# Designing a minibinder against a bacteriocin immunity protein

The target is a bacteriocin immunity protein from Bacillota, or possibly one domain of it.

Target sequence: MTKYYLKMDNIMKNMFVVALNDELQAQSEQDECLEETKALLKKVSEYDLAQKRLQITAGEQRQIRKALNRLRSKYLAAGRYSDGIDKIIIQVAKLNTTRHMFW

The binder is a helical miniprotein of 88 residues.

Starting design: SEEEEEIEREARKLRREIRETAKEVKGKIDEEELEEIERKLLEVVDKIEKSKKPKKLFQYVWLAIIDLKDGMFDAVRRRLEELFKEAQ

The target's site has a basic and polar helical face (R62, R65, K66, N69, R72), a hydrophobic patch (I89, I90, A93) beside acidic D86, and a loop bearing T97, M101, F102 and W103. The binder meets it mainly through helices 3 and 4.

Every structure here, and every gain, loss or tie, is computed rather than measured. Each design is made from the best so far, called the working design, and compared with it. Replacements always refer to the binder.

## E17I

Problem: E17, in helix 1, only grazes target M101. What happens with isoleucine there?

Solution: The design is predicted to bind worse. I17 finds no lasting partner, although binder D67 gains a hydrogen bond to target N69. The contacts do not explain the loss, and E17 stays.

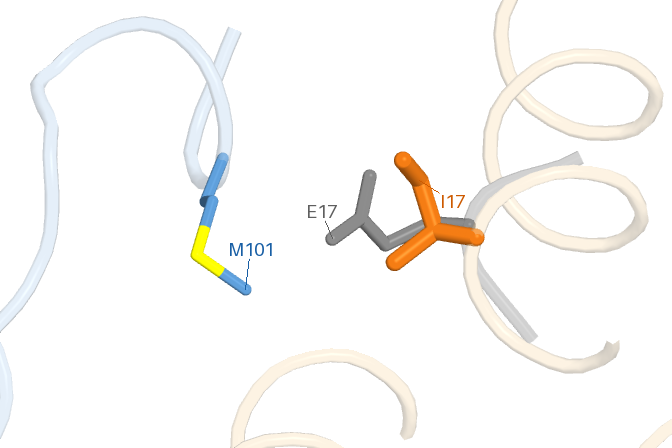
E17I near target M101, with the old side chain gray, the new one orange and target residues blue. In every panel, a dashed line is a polar contact in that particular model; the text goes by what most predictions agree on, which may be fewer bonds.

## D70E, R78K and E86D

Problem: D70, in helix 3, touches target R62 and forms a salt bridge with R65. In helix 4, R78 brushes target N69, R70 and S73, while E86 pairs with target R72. What follows when all three change but keep their charges?

Solution: Predicted affinity falls sharply, and no reliable binding arrangement emerges. Side-chain reach may matter as well as charge, but no single replacement can be blamed. All are discarded.

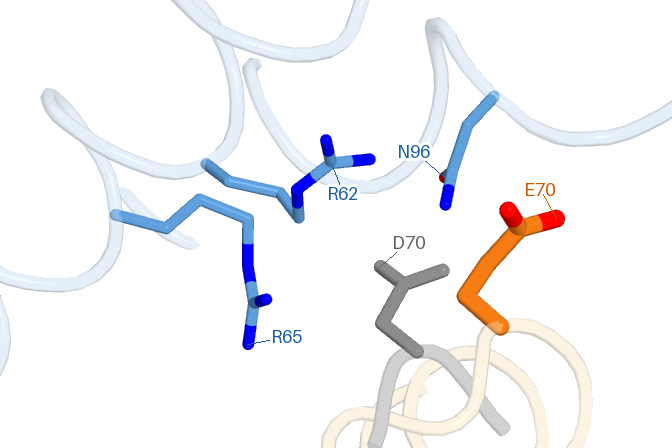
D70E with target R62, R65 and N96.

## I66F, D70N and E86K

Problem: I66, in helix 3, rests against target T97 and F102, while D70 and E86 pair with target arginines. How do an aromatic ring, a neutral amide and a reversed charge fare together?

Solution: This design is predicted to bind far worse, with its placement uncertain, and is dropped. Removing acids that face a basic surface is a plausible cause, though the ring could also contribute.

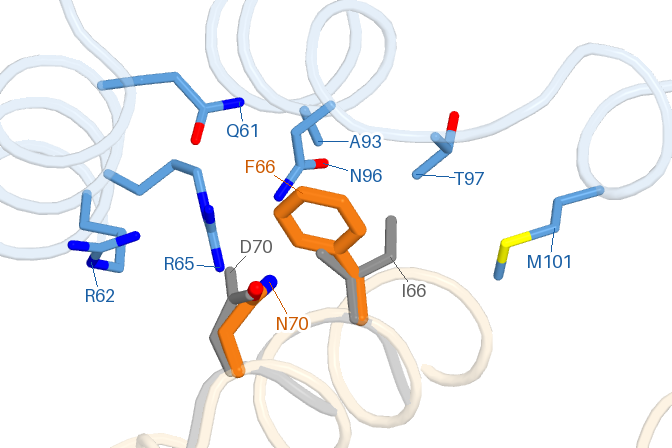
I66F and D70N overlaid on the earlier pose, near target R62, R65, N96 and T97.

## L63F, D70N and E86D

Problem: L63, in helix 3, lies against target I89 and I90. What if it grows while D70, partner of target R65, loses its charge and E86, partner of target R72, shortens?

Solution: Predicted affinity again drops steeply, so nothing is kept. With no dependable pose, crowding and weakened salt bridges remain only possibilities.

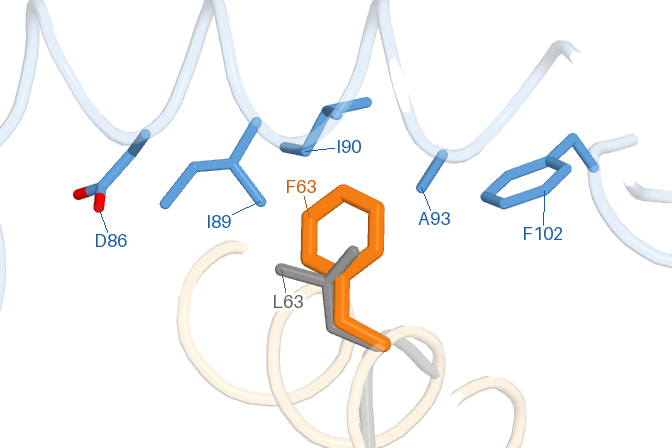
L63F overlaid on the earlier pose, near target I89, I90 and A93.

## K13E, M72E and R78E

Problem: K13, in helix 1, has no persistent contact, loop residue M72 touches target R62, and R78 skims the target near S73. What does glutamate at all three do?

Solution: The binder is predicted to bind worse, and the replacements are set aside. It docks differently, with E13 hydrogen-bonded to target T97 and neither E72 nor E78 holding a partner. Adding negative charge near a basic site is apparently not enough.

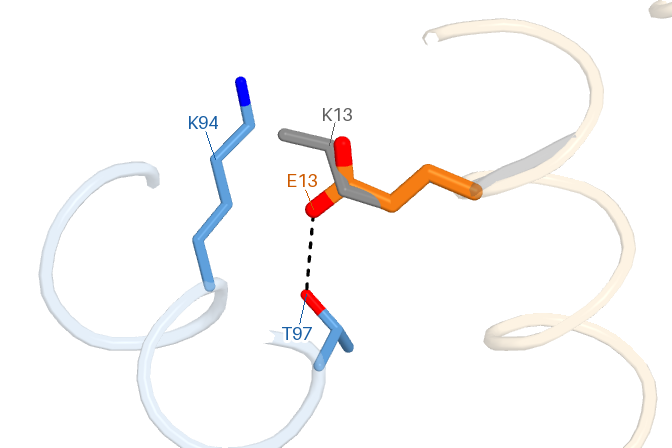
K13E near target K94 and T97, with the old binder overlaid on the new pose.

## R79H

Problem: R79, in helix 4, hydrogen-bonds to target N69 but sits near the like charge of target R72. How does histidine compare?

Solution: Predicted affinity falls a long way, and the binder cannot be placed reliably. Arginine's reach and hydrogen bonding probably outweigh any repulsion. R79 remains.

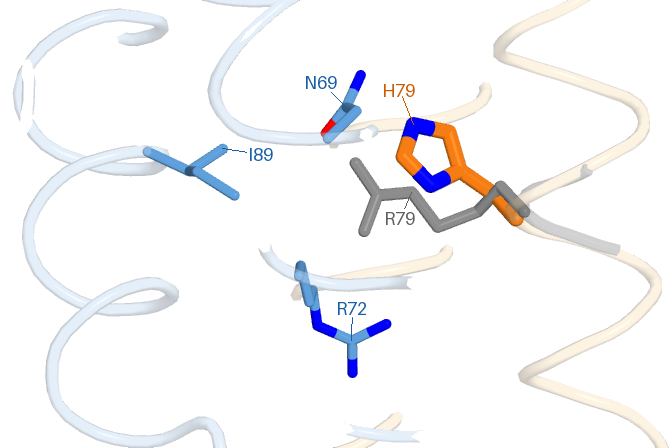
R79H overlaid on the earlier pose, near target N69, R72 and I89.

## I66Y

Problem: I66 contacts target T97 and F102. What does tyrosine do here on its own?

Solution: It is predicted to bind worse and is not kept. Y66 retains target T97 but loses F102. Binder K56 and W62 gain contacts, yet binder L63 parts from target I89, and binder D70 from target R62. The bulky ring may disturb its neighbours' fit.

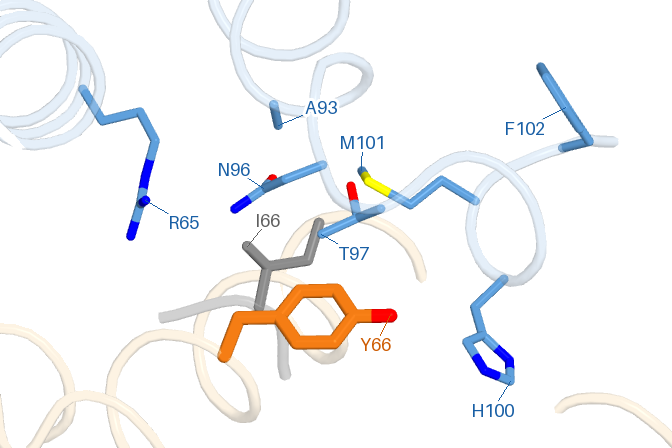
I66Y with target R65, N96, T97 and F102.

## E17D, L63F and E86G

Problem: E17 lightly touches target M101, L63 covers target I89 and I90, and E86 pairs with target R72. What comes of a shorter acid, a larger hydrophobe and a glycine?

Solution: Predicted affinity falls, the pose is doubtful, and the design is dropped. Glycine cannot form the salt bridge and phenylalanine may crowd the patch, but their effects cannot be separated.

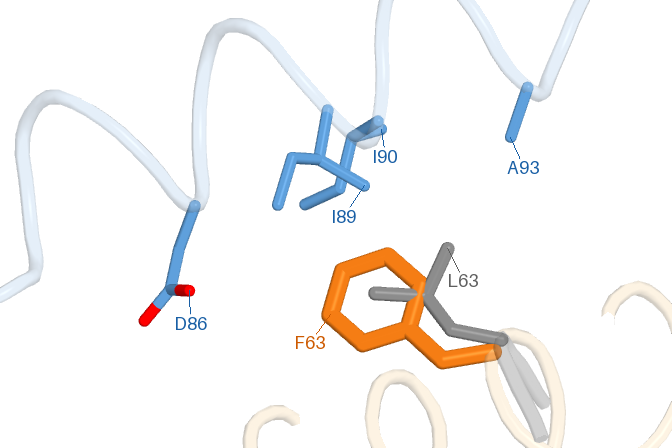
L63F with target D86, I89, I90 and A93.

## M72E

Problem: M72 leans on target R62. What happens when glutamate is placed there with no other change?

Solution: The design is predicted to bind worse, so M72 stays. E72 makes no stable contact, though binder D67 gains a hydrogen bond to target N69. Methionine probably suits the hydrocarbon portion of the arginine, and glutamate gives up that contact without earning a salt bridge.

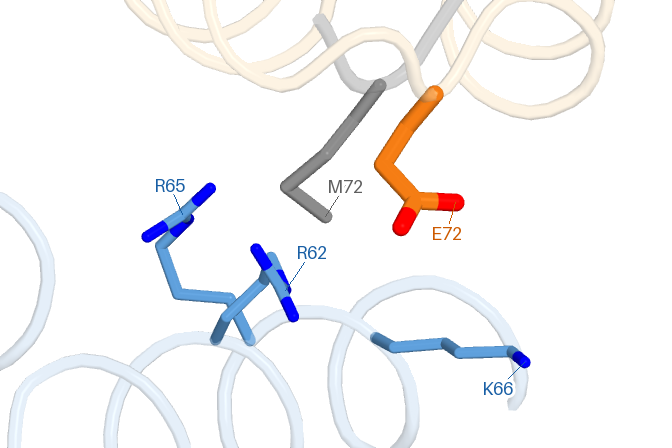
M72E with target R62, R65 and K66.

## L63V

Problem: L63 sits on target I89 and I90. How does the smaller valine fare?

Solution: Predicted affinity rises, and L63V enters the working design. V63 only brushes target I89, I90 and A93, but binder K56 gains a salt bridge to target D86, and binder Y60 a hydrogen bond to target R72. Less bulk may let the surrounding helix settle more closely.

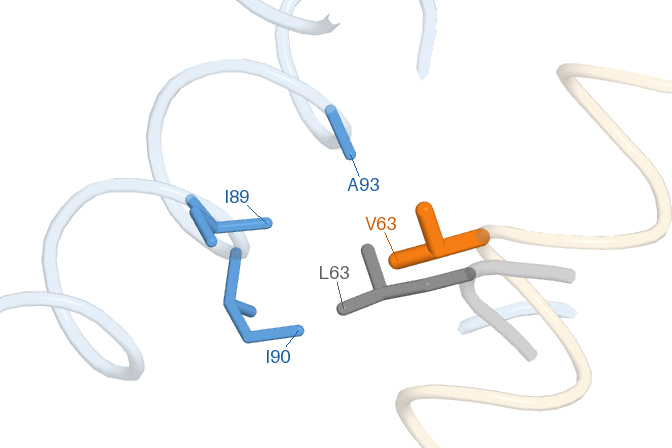
L63V with target I89, I90 and A93.

## Y60G, E82P and E86K

Problem: Y60, in helix 3, hydrogen-bonds to target R72 and D86 and touches I89. E82, in helix 4, pairs with target R72 and contacts S73 and L76. E86 also pairs with that arginine. What do glycine, proline and lysine do in their places?

Solution: The design is predicted to bind much worse, lacks a credible pose and is discarded. Both acids are gone, and glycine and proline tend to destabilize helices, so several causes are possible.

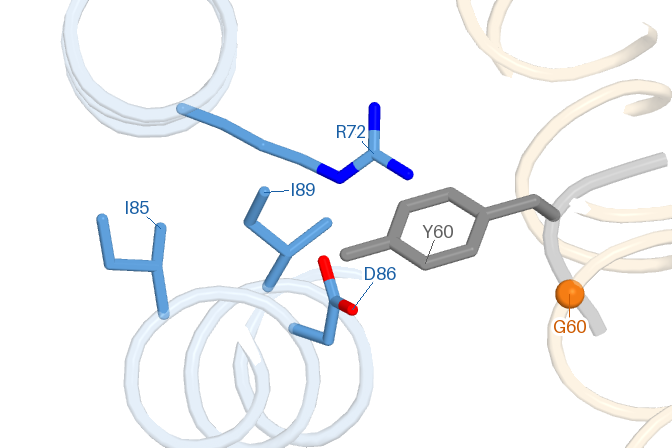
Y60G with target R72, D86 and I89.

## E6W, D67M and E86Y

Problem: E6, in helix 1, grazes target W103. D67, in helix 3, pairs with target R65, and E86 with target R72. What if all three acids become larger, uncharged residues?

Solution: A large fall in predicted affinity follows, with no trustworthy pose. The added hydrophobic surface presumably fails to make up for the missing salt bridges. None is carried forward.

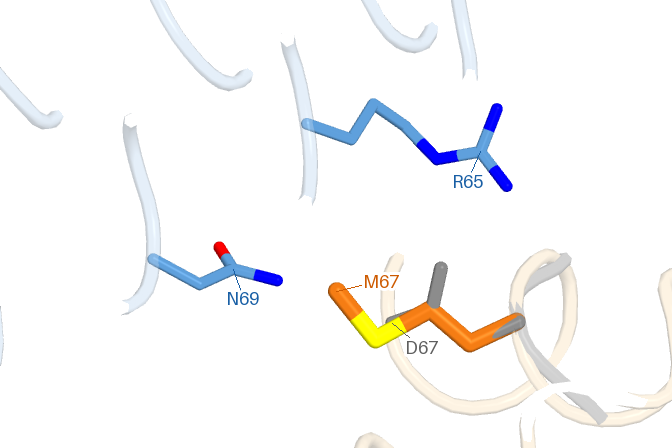
D67M overlaid on the earlier pose, near target R65 and N69.

## Y60L

Problem: Y60 lies against target R72, D86 and I89, hydrogen-bonding to the first two. What does leucine, which has no polar side-chain group, do here?

Solution: This design is predicted to bind far better, and Y60L joins L63V in the working design. L60 contacts target D86 and I90, binder V63 settles onto target I89 and I90, and binder D67 hydrogen-bonds to target N69. Binder K56 loses its salt bridges. A snugger hydrophobic fit seems to be worth more than the polar contacts surrendered.

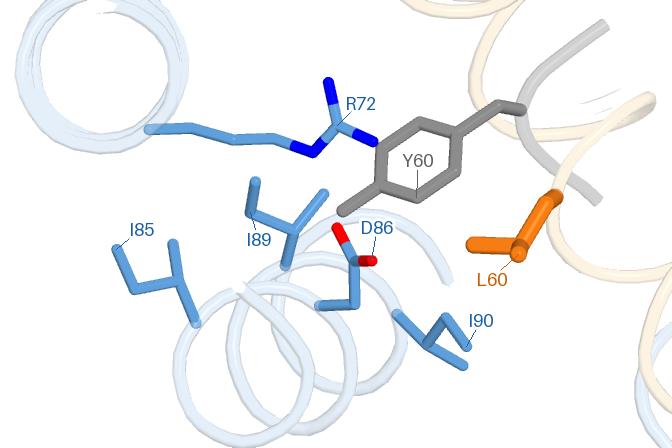
Y60L with target R72, D86, I89 and I90.

## R79I

Problem: R79 now lies along target R72 and forms a salt bridge with target D86. How does isoleucine compare?

Solution: Predicted affinity falls sharply, and R79 stays. I79 touches target N69, but the salt bridge disappears. Despite new contacts from binder K13 and K56, binder L60, D67 and M72 lose theirs with target D86, N69 and R65, respectively. As with histidine, a shorter side chain seems unable to replace arginine's long polar reach.

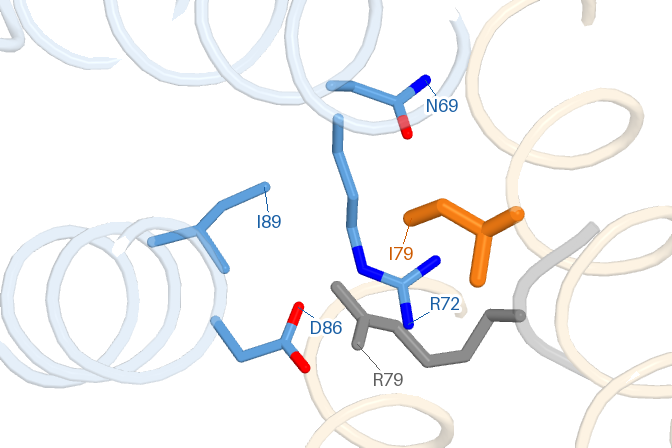
R79I with target N69, R72, D86 and I89.

## E17M

Problem: E17 has no lasting contact in the working design. What does a flexible hydrophobic residue do there?

Solution: Predicted affinity is essentially unchanged, so E17M is not adopted. The pose shifts, bringing binder M17 and L14 against target W103, while binder L60 leaves target I90 and binder D67 loses its bond to target N69. Gains and losses appear to cancel.

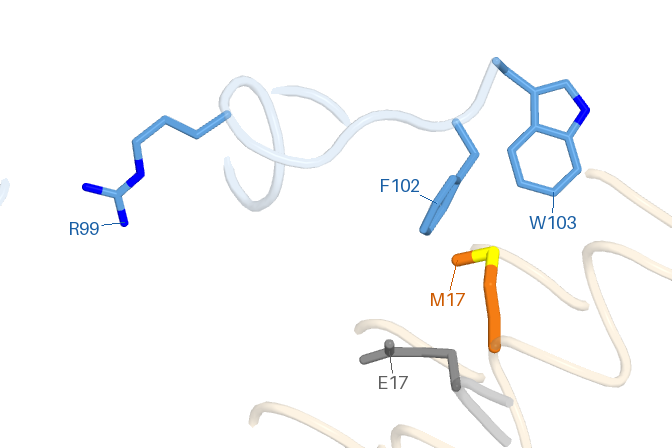
E17M with target R99, F102 and W103.

## E10D, I66V and R78T

Problem: E10, in helix 1, brushes target M101. I66 now rests on target A93 and N96, and R78 hydrogen-bonds to target S73. What happens when all three shrink?

Solution: The design is predicted to bind better, and all three enter the working design. V66 meets target R65 and N96, while D10 and T78 touch the target only lightly. Binder L14 reaches target F102, and binder W62 nestles against target A93 and hydrogen-bonds to its backbone, though binder E82 leaves target L76. Smaller side chains may allow a closer approach, but the credit belongs to the group.

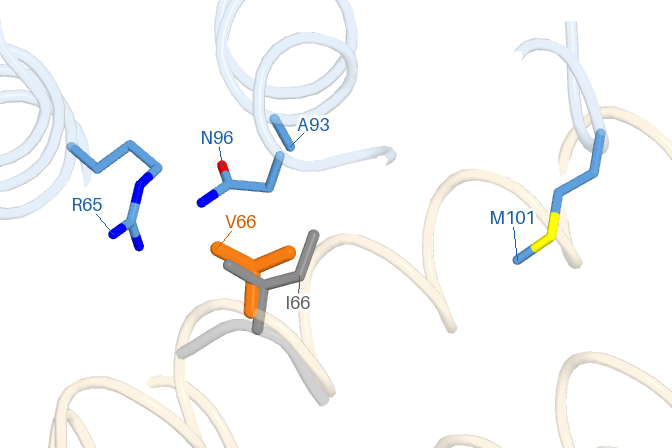
I66V with target R65, A93, N96 and M101.

## W62N, D67Q and D70W

Problem: W62, in helix 3, contacts target A93, N96, T97, F102 and W103. D67 and D70 both pair with target R65, and also meet target N69 and R62, respectively. What if the first two become amides and the third becomes tryptophan?

Solution: Predicted affinity falls steeply, and the design is set aside. In a different pose, N62 touches target I90, Q67 keeps the bond to target N69, and W70 lies against target R65, I89, V92 and A93. These contacts probably cannot repay the loss of the original ring and the salt bridges.

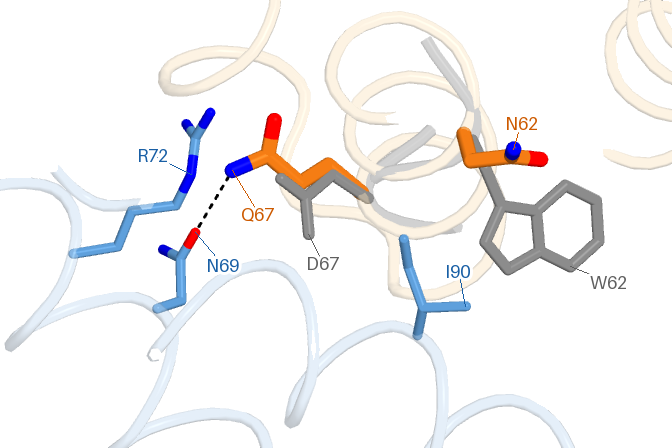
W62N and D67Q near target N69, R72 and I90, with the old binder overlaid on the new pose.

## What the target wants

The best design carries E10D, Y60L, L63V, I66V and R78T. It is predicted to bind far better than the start, with a confidently modelled interface.

Final design: SEEEEEIERDARKLRREIRETAKEVKGKIDEEELEEIERKLLEVVDKIEKSKKPKKLFQLVWVAIVDLKDGMFDAVRTRLEELFKEAQ

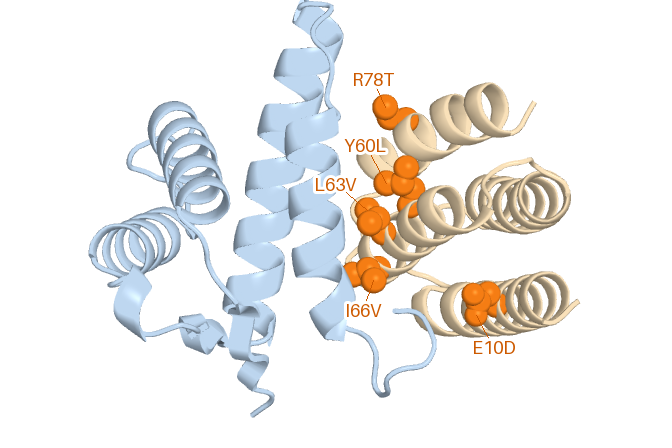
The final complex, with the target pale blue, the binder pale orange and side chains that differ from the start as orange spheres.

The predictions favor compact hydrophobic residues on binder helix 3: leucine at 60 and valine at 63, covering target I89 and I90. Valine at 66 also fits, though it is tested only with other replacements. Binder W62 spans target A93 and the neighbouring loop, with support from K13, L14 and E17 against target M101 and F102.

Around this core, the predictions favor long, charged R79 reaching target D86, and methionine at binder position 72 beside the target's basic side chains. They also favor keeping binder D67 and D70 at target R65, and binder E82 at target R72, although these acids and W62 are changed only in combinations.

The choices to avoid, on these predictions, are aromatic rings at binder positions 60 and 66, probably also at 63, shorter substitutes for R79, glutamate at 72, and removing several interface acids at once.